The target was a VOC domain-containing protein from Actinomycetes.

Target sequence: MDTTTTGTTGTTGTTTQPPRPRTVTWWELPVDDLDRAQAFYGPVLGWTFSPFGDEAGDYLGVSSGGELVGAVFRAPDAPREVGVRVYVLVDDLEAVLAATVEHGGTVKVPRSEVGGDMGWWAEVLDPDGRWLGLCTDDAPSAA

Starting binder sequence: GLSEEEREEAERFLRRQFRNMVKGYGFANIRLIQEYQESAEEESEEERERAYEEKARRVREDFKKKVKEYLEKLEELGVEDEDLSELYRYL

Folding the sequences together gives this model.
Amino acid sequence: MDTTTTGTTGTTGTTTQPPRPRTVTWWELPVDDLDRAQAFYGPVLGWTFSPFGDEAGDYLGVSSGGELVGAVFRAPDAPREVGVRVYVLVDDLEAVLAATVEHGGTVKVPRSEVGGDMGWWAEVLDPDGRWLGLCTDDAPSAA
Amino acid sequence: GLSEEEREEAERFLRRQFRNMVKGYGFANIRLIQEYQESAEEESEEERERAYEEKARRVREDFKKKVKEYLEKLEELGVEDEDLSELYRYL
């Protein structure tokens, strides 16, 4: 039965199914200048760009292989060494936030609505202060 | 004309792109909120609020324009109104 033979993640004896993969669902790249970014990333990576808002907006959606996957946004004051900001999709946001604190991280922004039935997001810092975004489609558990 | 299989594939593709687009506008709104919060120290609250509201308005109007464009494409593929009803709530 296909439903009983899902892939193994290397855990033995503790669970009947592996946890769902936690993958990057969105990313954002701060840039100094949107025209220069398009001139570089377009030909180098084959990215195409669509403004969200008007043509003069500071936030461009990025498509790769025909799929909208992330964005570039104008933030010339962003530290040069901090590259792409990523949002990881998780199944149980509160468990991840609790684990963050347990393992020395910080919850910077707790569960917040994205709006328009588009799920929820949060922000954490790892123990070194590195930023990580989180998202979930799962509604909060009853309080 | 498209075959039934091609029509179904095109619909699946458009619905996926629609969901991706909705997600992308959600992140654009998150970015605007973050910009508003980050600018609190440098400008008057009235100037910051006005700038945020103007940008949010433009994002919202562009989003609704895109929603209408996707609805039109799905209708052109022959998708019935009752199968589009959940998408109308974004308008």
């Amino acid at each position: 039965m296909d439903t009983t033979t899902t892939g193994t993640t290397g855990t033995t004896g503790t669970t009947t199914q592996p946890p769902r993969p936690r993958t990057v669902t969105w990313w954002e790249l701060p840039v100094d200048d949107l025209d220069r970014a398009q001139a570089f990333y377009g030909p180098v990576l084959g990215w195409t760009f669509s403004p969200f808002g008007d043509e003069a907006g500071d936030y461009l959606g990025v498509s790769s292989g025909g799929e909208l996957v992330g964005a570039v946004f104008r933030a010339p004051d962003a530290p040069r060494e901090v590259g792409v900001r990523v949002y990881v999709l998780v199944d149980d946001l509160e468990a991840v936030l609790a684990a963050t604190v347990e393992h020395g991280g910080t919850v910077k922004v707790p569960r917040s609505e994205v709006g328009g039935d588009m799920g929820w997001w949060a922000e954490v810092l790892d123990p070194d202060g590195r930023w990580l975004g989180l998202c979930t489609d799962d509604a909060p558990s009853a309080a | 004309g498209l075959s039934e299989e091609e029509r179904e594939e095109a619909e699946r593709f458009l619905r996926r792109q629609f969901r991706n687009m909705v997600k992308g506008y959600g992140f654009a709104n998150i970015r605007l909120i973050q910009e508003y919060q980050e600018s609190a120290e440098e400008e008057s609250e009235e100037e910051r609020e006005r700038a945020y509201e103007e940008k949010a308005r433009r994002v919202r109007e562009d989003f609704k324009k895109k929603v209408k464009e996707y609805l039109e494409k799905l209708e052109e593929l022959g998708v019935e109104d009752e199968d589009l009803s959940e998408l109308y709530r974004y308008l």

All structures and outcomes here were computed, and no statement about binding has been checked by experiment.

Mutant 1 put serine in place of the binder's Lys23, tyrosine in place of Phe27 and asparagine in place of Lys66. Lys23 had hydrogen-bonded to target Thr25 and lain against Trp26, Phe27 had nestled among target Trp26, Tyr87 and Cys135, and Lys66 had grazed target Pro51. Against the reference, initially the starting design, the calculation strongly disfavored the set. No reliable pose emerged, perhaps because tyrosine's hydroxyl suited the hydrophobic site poorly.

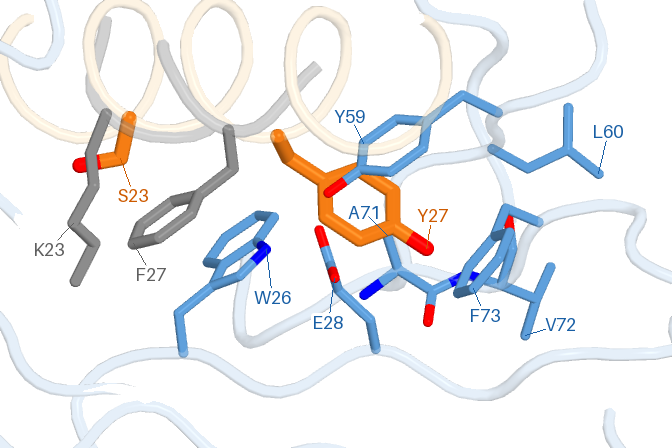
Tyrosine in place of Phe27 and serine in place of Lys23, overlaid on the reference pose near target Trp26 and Tyr59, with old side chains gray, new ones orange and target residues blue. Throughout, dashed lines are the polar contacts of just the one model drawn; the description keeps to bonds found in a majority of the models.

Mutant 2 had alanine in place of Val22, methionine in place of Lys23 and tryptophan in place of Phe27. Val22 had touched target Met118, while the other two had met target Trp26. The combination was predicted to be severely damaging, leaving the binder's position uncertain. Methionine lacks lysine's hydrogen-bonding tip, and tryptophan may have been too large.

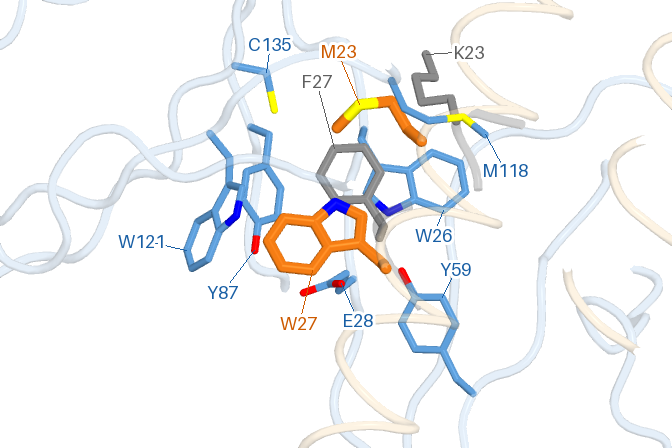
Tryptophan in place of Phe27 and methionine in place of Lys23, near target Trp26, Tyr87 and Cys135.

Mutant 3 carried phenylalanine in place of Gln17, histidine in place of Phe27 and isoleucine in place of Arg31. Gln17 had hydrogen-bonded to target Glu67. Arg31 had lain on target Tyr59 and Phe73, close to the like charge of Arg85. This mutant was heavily disfavored and had no dependable pose. A polar ring at 27 and a shorter side chain at 31 may both have weakened packing against the target's aromatics.

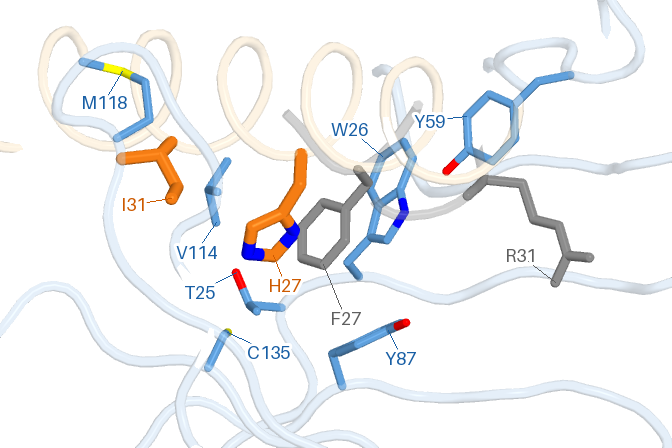
Histidine in place of Phe27 and isoleucine in place of Arg31, near target Trp26, Tyr59 and Tyr87.

Mutant 4 introduced histidine in place of Arg16, glycine in place of Lys23 and phenylalanine in place of Asp62. Arg16 had formed a salt bridge with target Glu67, Lys23 had held target Thr25, and Asp62 had hydrogen-bonded to the backbone of target Gly53. The prediction was far poorer, with no settled complex. Glycine may have loosened the first helix, and phenylalanine could not replace aspartate's hydrogen bond.

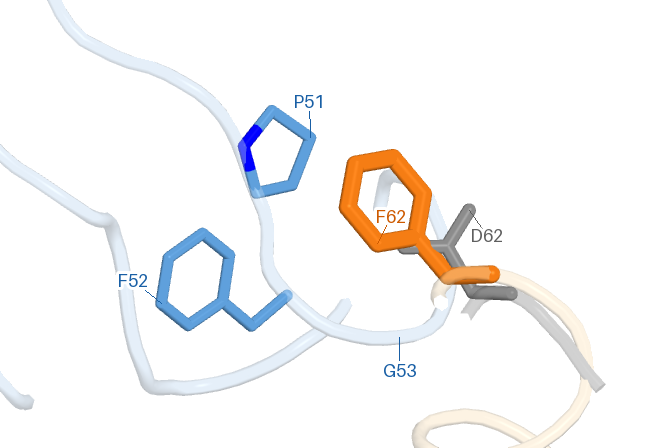
Phenylalanine in place of Asp62, overlaid on the reference pose beside target Pro51, Phe52 and Gly53.

In mutant 5, leucine stood in place of Lys23, tryptophan in place of Phe27 and isoleucine in place of Val59. The first two had flanked target Trp26, and Val59 had brushed target Phe52 and Gly53. The calculation strongly disfavored these swaps and could not place the binder reliably. As in mutant 2, a bulkier ring came with a nonpolar residue at 23, so their effects could not be separated.

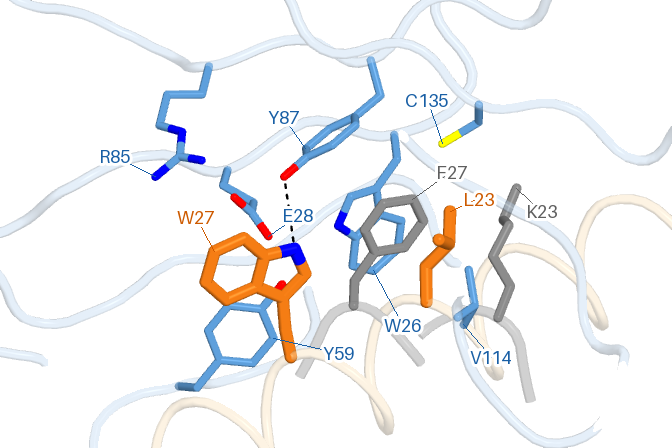
Tryptophan in place of Phe27 and leucine in place of Lys23, near target Trp26, Tyr87 and Cys135.

Mutant 6 combined serine in place of Lys23 with tyrosine in place of both Arg31 and Arg58. Lys23 had bonded to target Thr25, Arg31 had covered target Tyr59 and Phe73, and Arg58, on the second helix, had paired with target Asp54. The swaps were predicted to be tolerated, about level with the reference, which was retained.

The pose shifted. Ser23 kept only the contact with target Trp26, and Tyr58 found no steady partner. Tyr31 packed on target Asp58, Tyr59 and Phe73 and hydrogen-bonded to the Arg74 backbone. The binder gained contacts at target Glu67 and Leu68, but its Gln34 lost a bond to target Arg85. An uncharged ring at 31 plausibly helped offset the losses. Lys23 was evidently replaceable here, which cast more suspicion on Tyr27 in mutant 1.

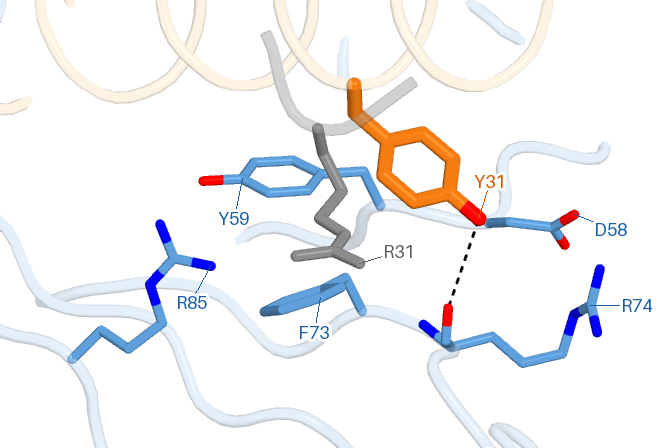
Tyrosine in place of Arg31, with target Asp58, Tyr59, Phe73, Arg74 and Arg85.

Mutant 7 placed tyrosine at Asn20, valine at Arg31 and glutamine at Arg58. Asn20 had hydrogen-bonded to target Glu67 and touched Leu68, and the arginines had reached the target's Tyr59–Phe73 patch and Asp54, respectively. A large penalty was predicted, with no trustworthy pose. Valine was probably too short to cover the patch, though tyrosine at 20 could also have crowded the target.

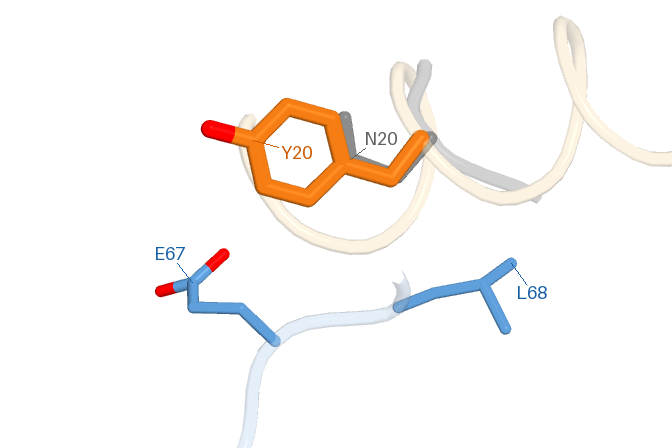
Tyrosine in place of Asn20, overlaid on the reference pose by target Glu67 and Leu68.

Mutant 8 had glutamate in place of Gln17, methionine in place of Arg58 and phenylalanine in place of Tyr90. The old residues had engaged target Glu67, Asp54 and, faintly, Gly116 and Asp117, in that order. The set was strongly disfavored, and the binding mode became uncertain. Glu17 may have repelled target Glu67 just as the salt bridge at 58 was removed.

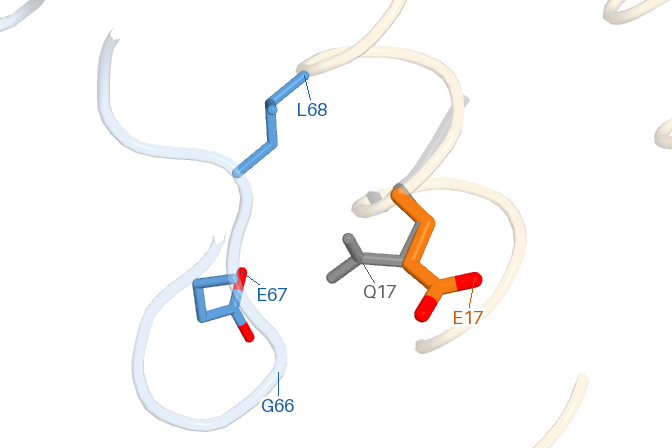
Glutamate in place of Gln17, overlaid on the reference pose by target Gly66, Glu67 and Leu68.

Mutant 9 brought isoleucine in place of Gln17, serine in place of Val22 and asparagine in place of Gly24. Gln17 had bonded to target Glu67, Val22 had rested on target Met118, and Gly24 had skimmed target Trp26, Phe52 and Tyr59. The result was predicted to be damaging, though less so than the earlier losses. Ile17 made no lasting contact, Ser22 still met target Met118, and Asn24 pressed on target Phe52 and Leu68. Binder Phe63 and Lys66 also reached target Phe52. The extra contacts brought no net benefit, possibly because they put a polar amide against hydrophobic groups.

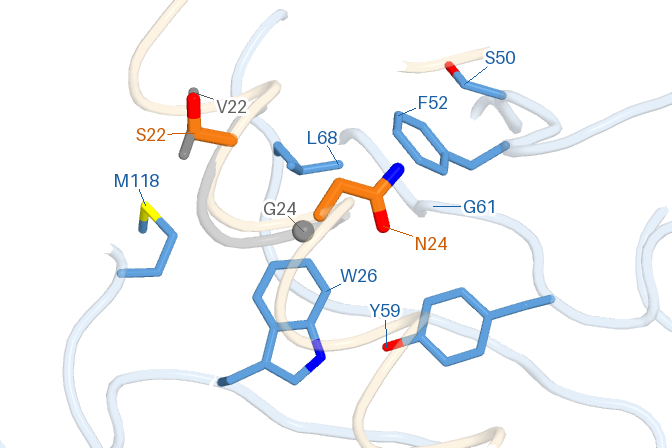
Asparagine in place of Gly24 and serine in place of Val22, near target Phe52, Leu68 and Met118.

Mutant 10 used glutamate in place of Arg16, arginine in place of Lys23 and leucine in place of Phe27. Arg16 had paired with target Glu67, and the others had bordered target Trp26. The calculation heavily disfavored it and found no convincing pose. Likely causes were the charge reversal facing target Glu67 and the loss of the flat ring at 27.

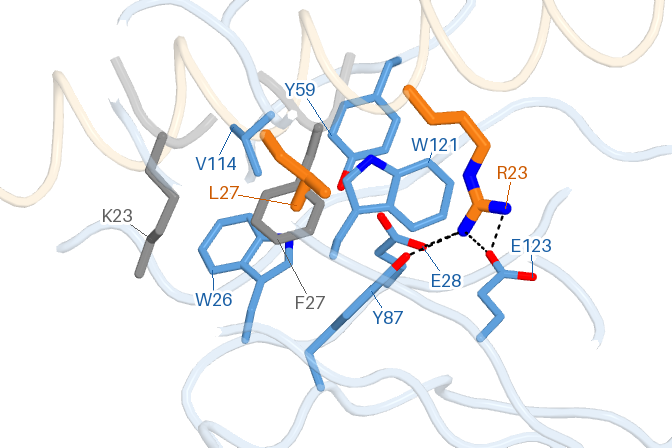
Leucine in place of Phe27 and arginine in place of Lys23, near target Trp26, Tyr59 and Tyr87.

Mutant 11 set isoleucine in place of Gly26, tryptophan in place of Ile30 and threonine in place of Asp62. Gly26 had lain just off target Val114 and Met118, Ile30 had fitted against target Val114 and Trp121, and Asp62 had bonded to target Gly53. Severe damage was predicted, and the docking was unresolved. Two enlargements a helical turn apart may have left too little room near target Val114.

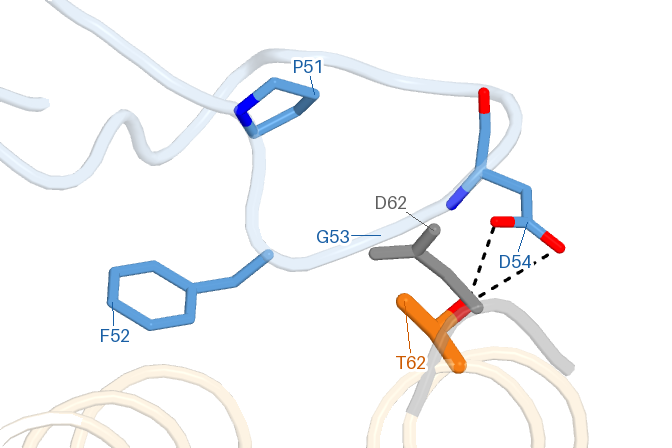
Threonine in place of Asp62, beside target Phe52, Gly53 and Asp54.

Mutant 12 contained aspartate in place of Phe27, alanine in place of Lys66 and phenylalanine in place of Tyr90. Phe27 had sat against target Trp26, Tyr87 and Cys135, whereas the others had only fringed the interface. This too was strongly disfavored, without a credible pose. Putting a charge into the aromatic site seemed the likeliest cause.

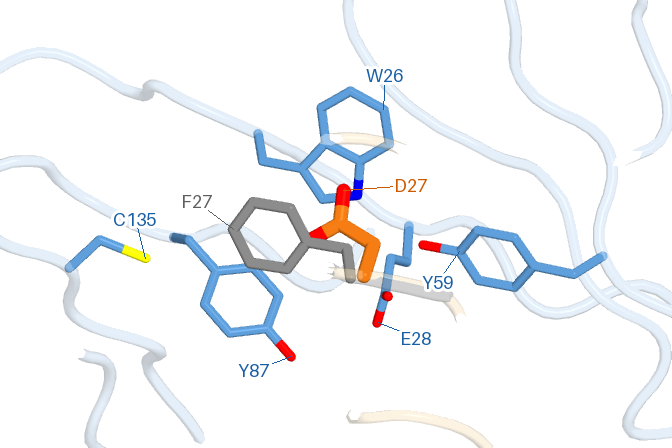
Aspartate in place of Phe27, overlaid on the reference pose near target Trp26, Tyr87 and Cys135.

Mutant 13 had methionine in place of Arg16, glutamate in place of Lys73 and phenylalanine in place of Leu74. Only Arg16 had held a steady contact, its salt bridge to target Glu67. The swaps were predicted to be advantageous, and all were carried into a new reference. None of the new side chains consistently touched the target. The binder also lost the bond from Gln17 to target Glu67 and the touch of Phe27 on target Cys135. The contacts did not explain the gain, but the salt bridge was evidently dispensable.

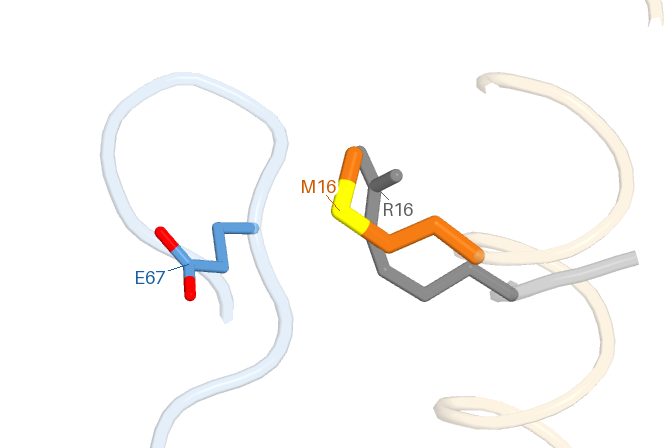
Methionine in place of Arg16, with target Glu67.

Mutant 14 added tryptophan in place of Tyr25, valine in place of Phe27 and glutamine in place of Arg89. In the new reference, Tyr25 had contacted target Phe52 and Met118, Phe27 target Trp26 and Tyr87, and Arg89 had formed a salt bridge with target Asp117. The calculation strongly disfavored the mutant and gave no firm placement. Valine probably underfilled the aromatic site, and glutamine gave up the charge pairing.

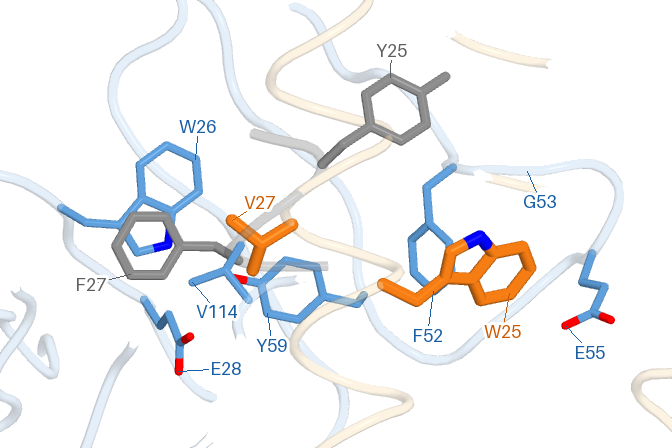
Valine in place of Phe27 and tryptophan in place of Tyr25, near target Trp26, Phe52 and Tyr59.

Mutant 15 featured aspartate in place of Asn29, leucine in place of Ile30 and isoleucine in place of Arg31. Asn29 had lightly touched target Val114, Gly115 and Met118, Ile30 had met target Val114 and Trp121, and Arg31 had spanned target Tyr59 and Phe73. The swaps were predicted to be very damaging, although a pose survived.

Asp29 only grazed target Gly115, Leu30 lost target Val114, and Ile31 lost target Phe73. Binder Ile33 left target Trp121, and Gln34 lost its hydrogen bonds to target Arg85 and Tyr87. New contacts from binder Met16 and Asn20 at target Glu67 and Leu68 apparently could not compensate for this loosening.

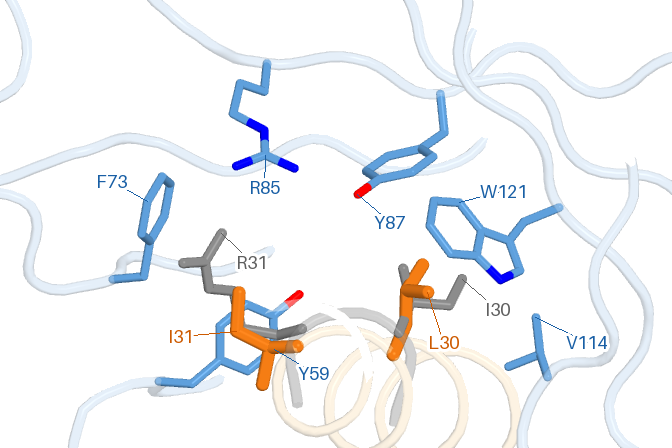
Leucine in place of Ile30 and isoleucine in place of Arg31, near target Tyr59, Phe73, Val114 and Trp121.

Mutant 16 put glutamate in place of Arg31, methionine in place of Arg58 and glycine in place of Asp62. Arg31 had packed on target Tyr59 and Phe73 near Arg85, Arg58 had by now lost its steady contact, and Asp62 had bonded to target Gly53. The set was heavily disfavored, with no reliable complex. Any attraction between Glu31 and target Arg85 was seemingly outweighed, perhaps by poorer packing or the missing backbone bond.

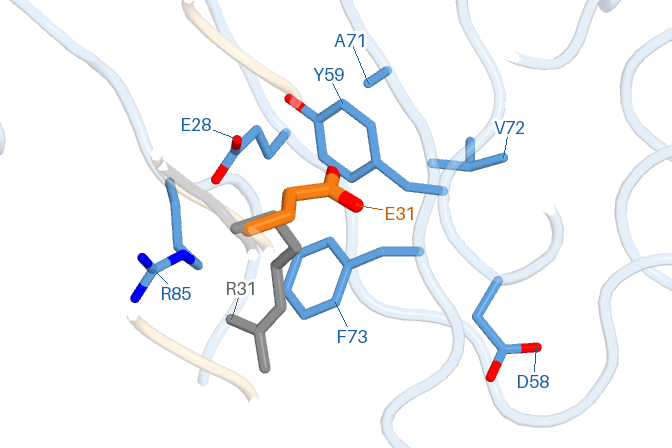
Glutamate in place of Arg31, overlaid on the reference pose near target Tyr59, Phe73 and Arg85.

Mutant 17 had leucine in place of Asn29, arginine in place of Glu49 and lysine in place of Arg58. Asn29 had skirted target Val114, Gly115 and Met118, and the other two had lacked steady partners. The calculation favored this mutant, which became the reference. Leu29 packed on target Val114 and Met118, Lys58 reached target Glu55, and Arg49 had no stable contact. Binder Arg60 gained a hydrogen bond to the backbone of target Val114. Leucine plausibly suited this hydrophobic loop better than an amide, though its share was not isolated.

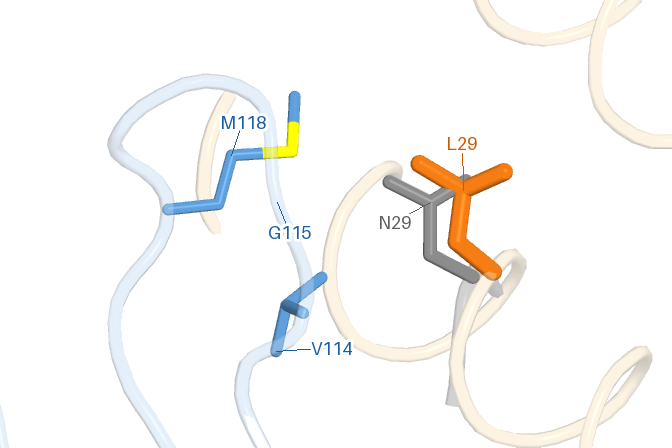
Leucine in place of Asn29, with target Val114, Gly115 and Met118.

Mutant 18 carried leucine in place of both Asn20 and Gln37, and threonine in place of Ile33. Asn20 had by then only brushed target Glu67 and Leu68, Ile33 had leaned on target Trp121, and Gln37 had had no regular partner. These swaps were predicted to be advantageous and were kept. Leu20 packed on target Glu67, Thr33 maintained the contact with target Trp121, and Leu37 just reached that ring. Binder Arg60 also settled against target Gly115. The leucines may have added nonpolar contact while stabilizing the helix.

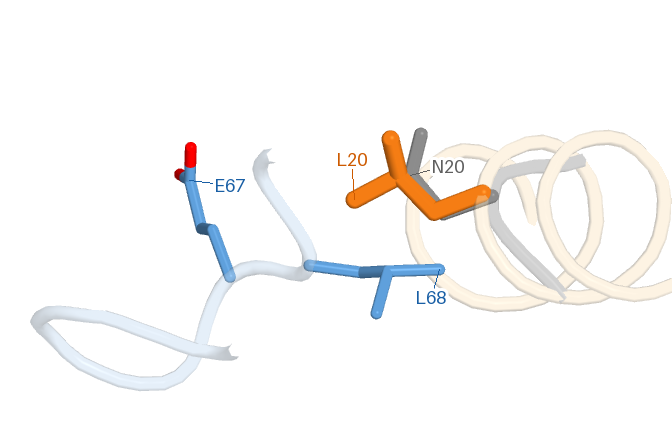
Leucine in place of Asn20, with target Glu67 and Leu68.

Mutant 18, which included the swaps of mutants 13 and 17, was the best design overall. It was predicted to be far better than the start, with a confidently modelled interface.

Final binder sequence: GLSEEEREEAERFLRMQFRLMVKGYGFALIRLTQEYLESAEEESEEERRRAYEEKARKVREDFKKKVKEYLEEFEELGVEDEDLSELYRYL

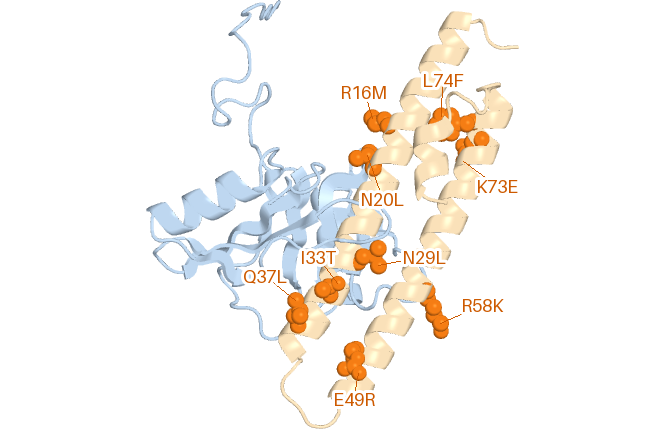
The final complex, with the target pale blue, the binder pale orange and side chains that differ from the start as orange spheres.

The predictions favored a binder whose first helix laid a largely hydrophobic face on the target's aromatic residues. Phe27 sat against target Trp26 and Tyr87, and every mutant replacing it lost its pose, though always alongside other swaps. Tyr25 and Ala28 covered target Phe52, while Leu29, Ile30 and Thr33 lined the surface formed by target Val114, Met118 and Trp121. Position 31 appeared to need a long or aromatic side chain, arginine or tyrosine, to span target Tyr59 and Phe73.

Polar groups framed this core in the favored design. Binder Gln34 bonded to target Arg85, Tyr87 and Glu123, Lys23 to target Thr25, Asp62 to the target Gly53 backbone, Arg60 to the target Val114 and Gly115 backbone, and Arg89 to target Asp117. At target Glu67, packing by Leu20 served without the original polar bonds. Since swaps always came in groups, the cautions were inferences: the predictions argued against replacing Phe27 or Asp62, short branched residues at 31, added bulk at 26 and 30, and acidic residues facing target Glu67 or the Val114 loop.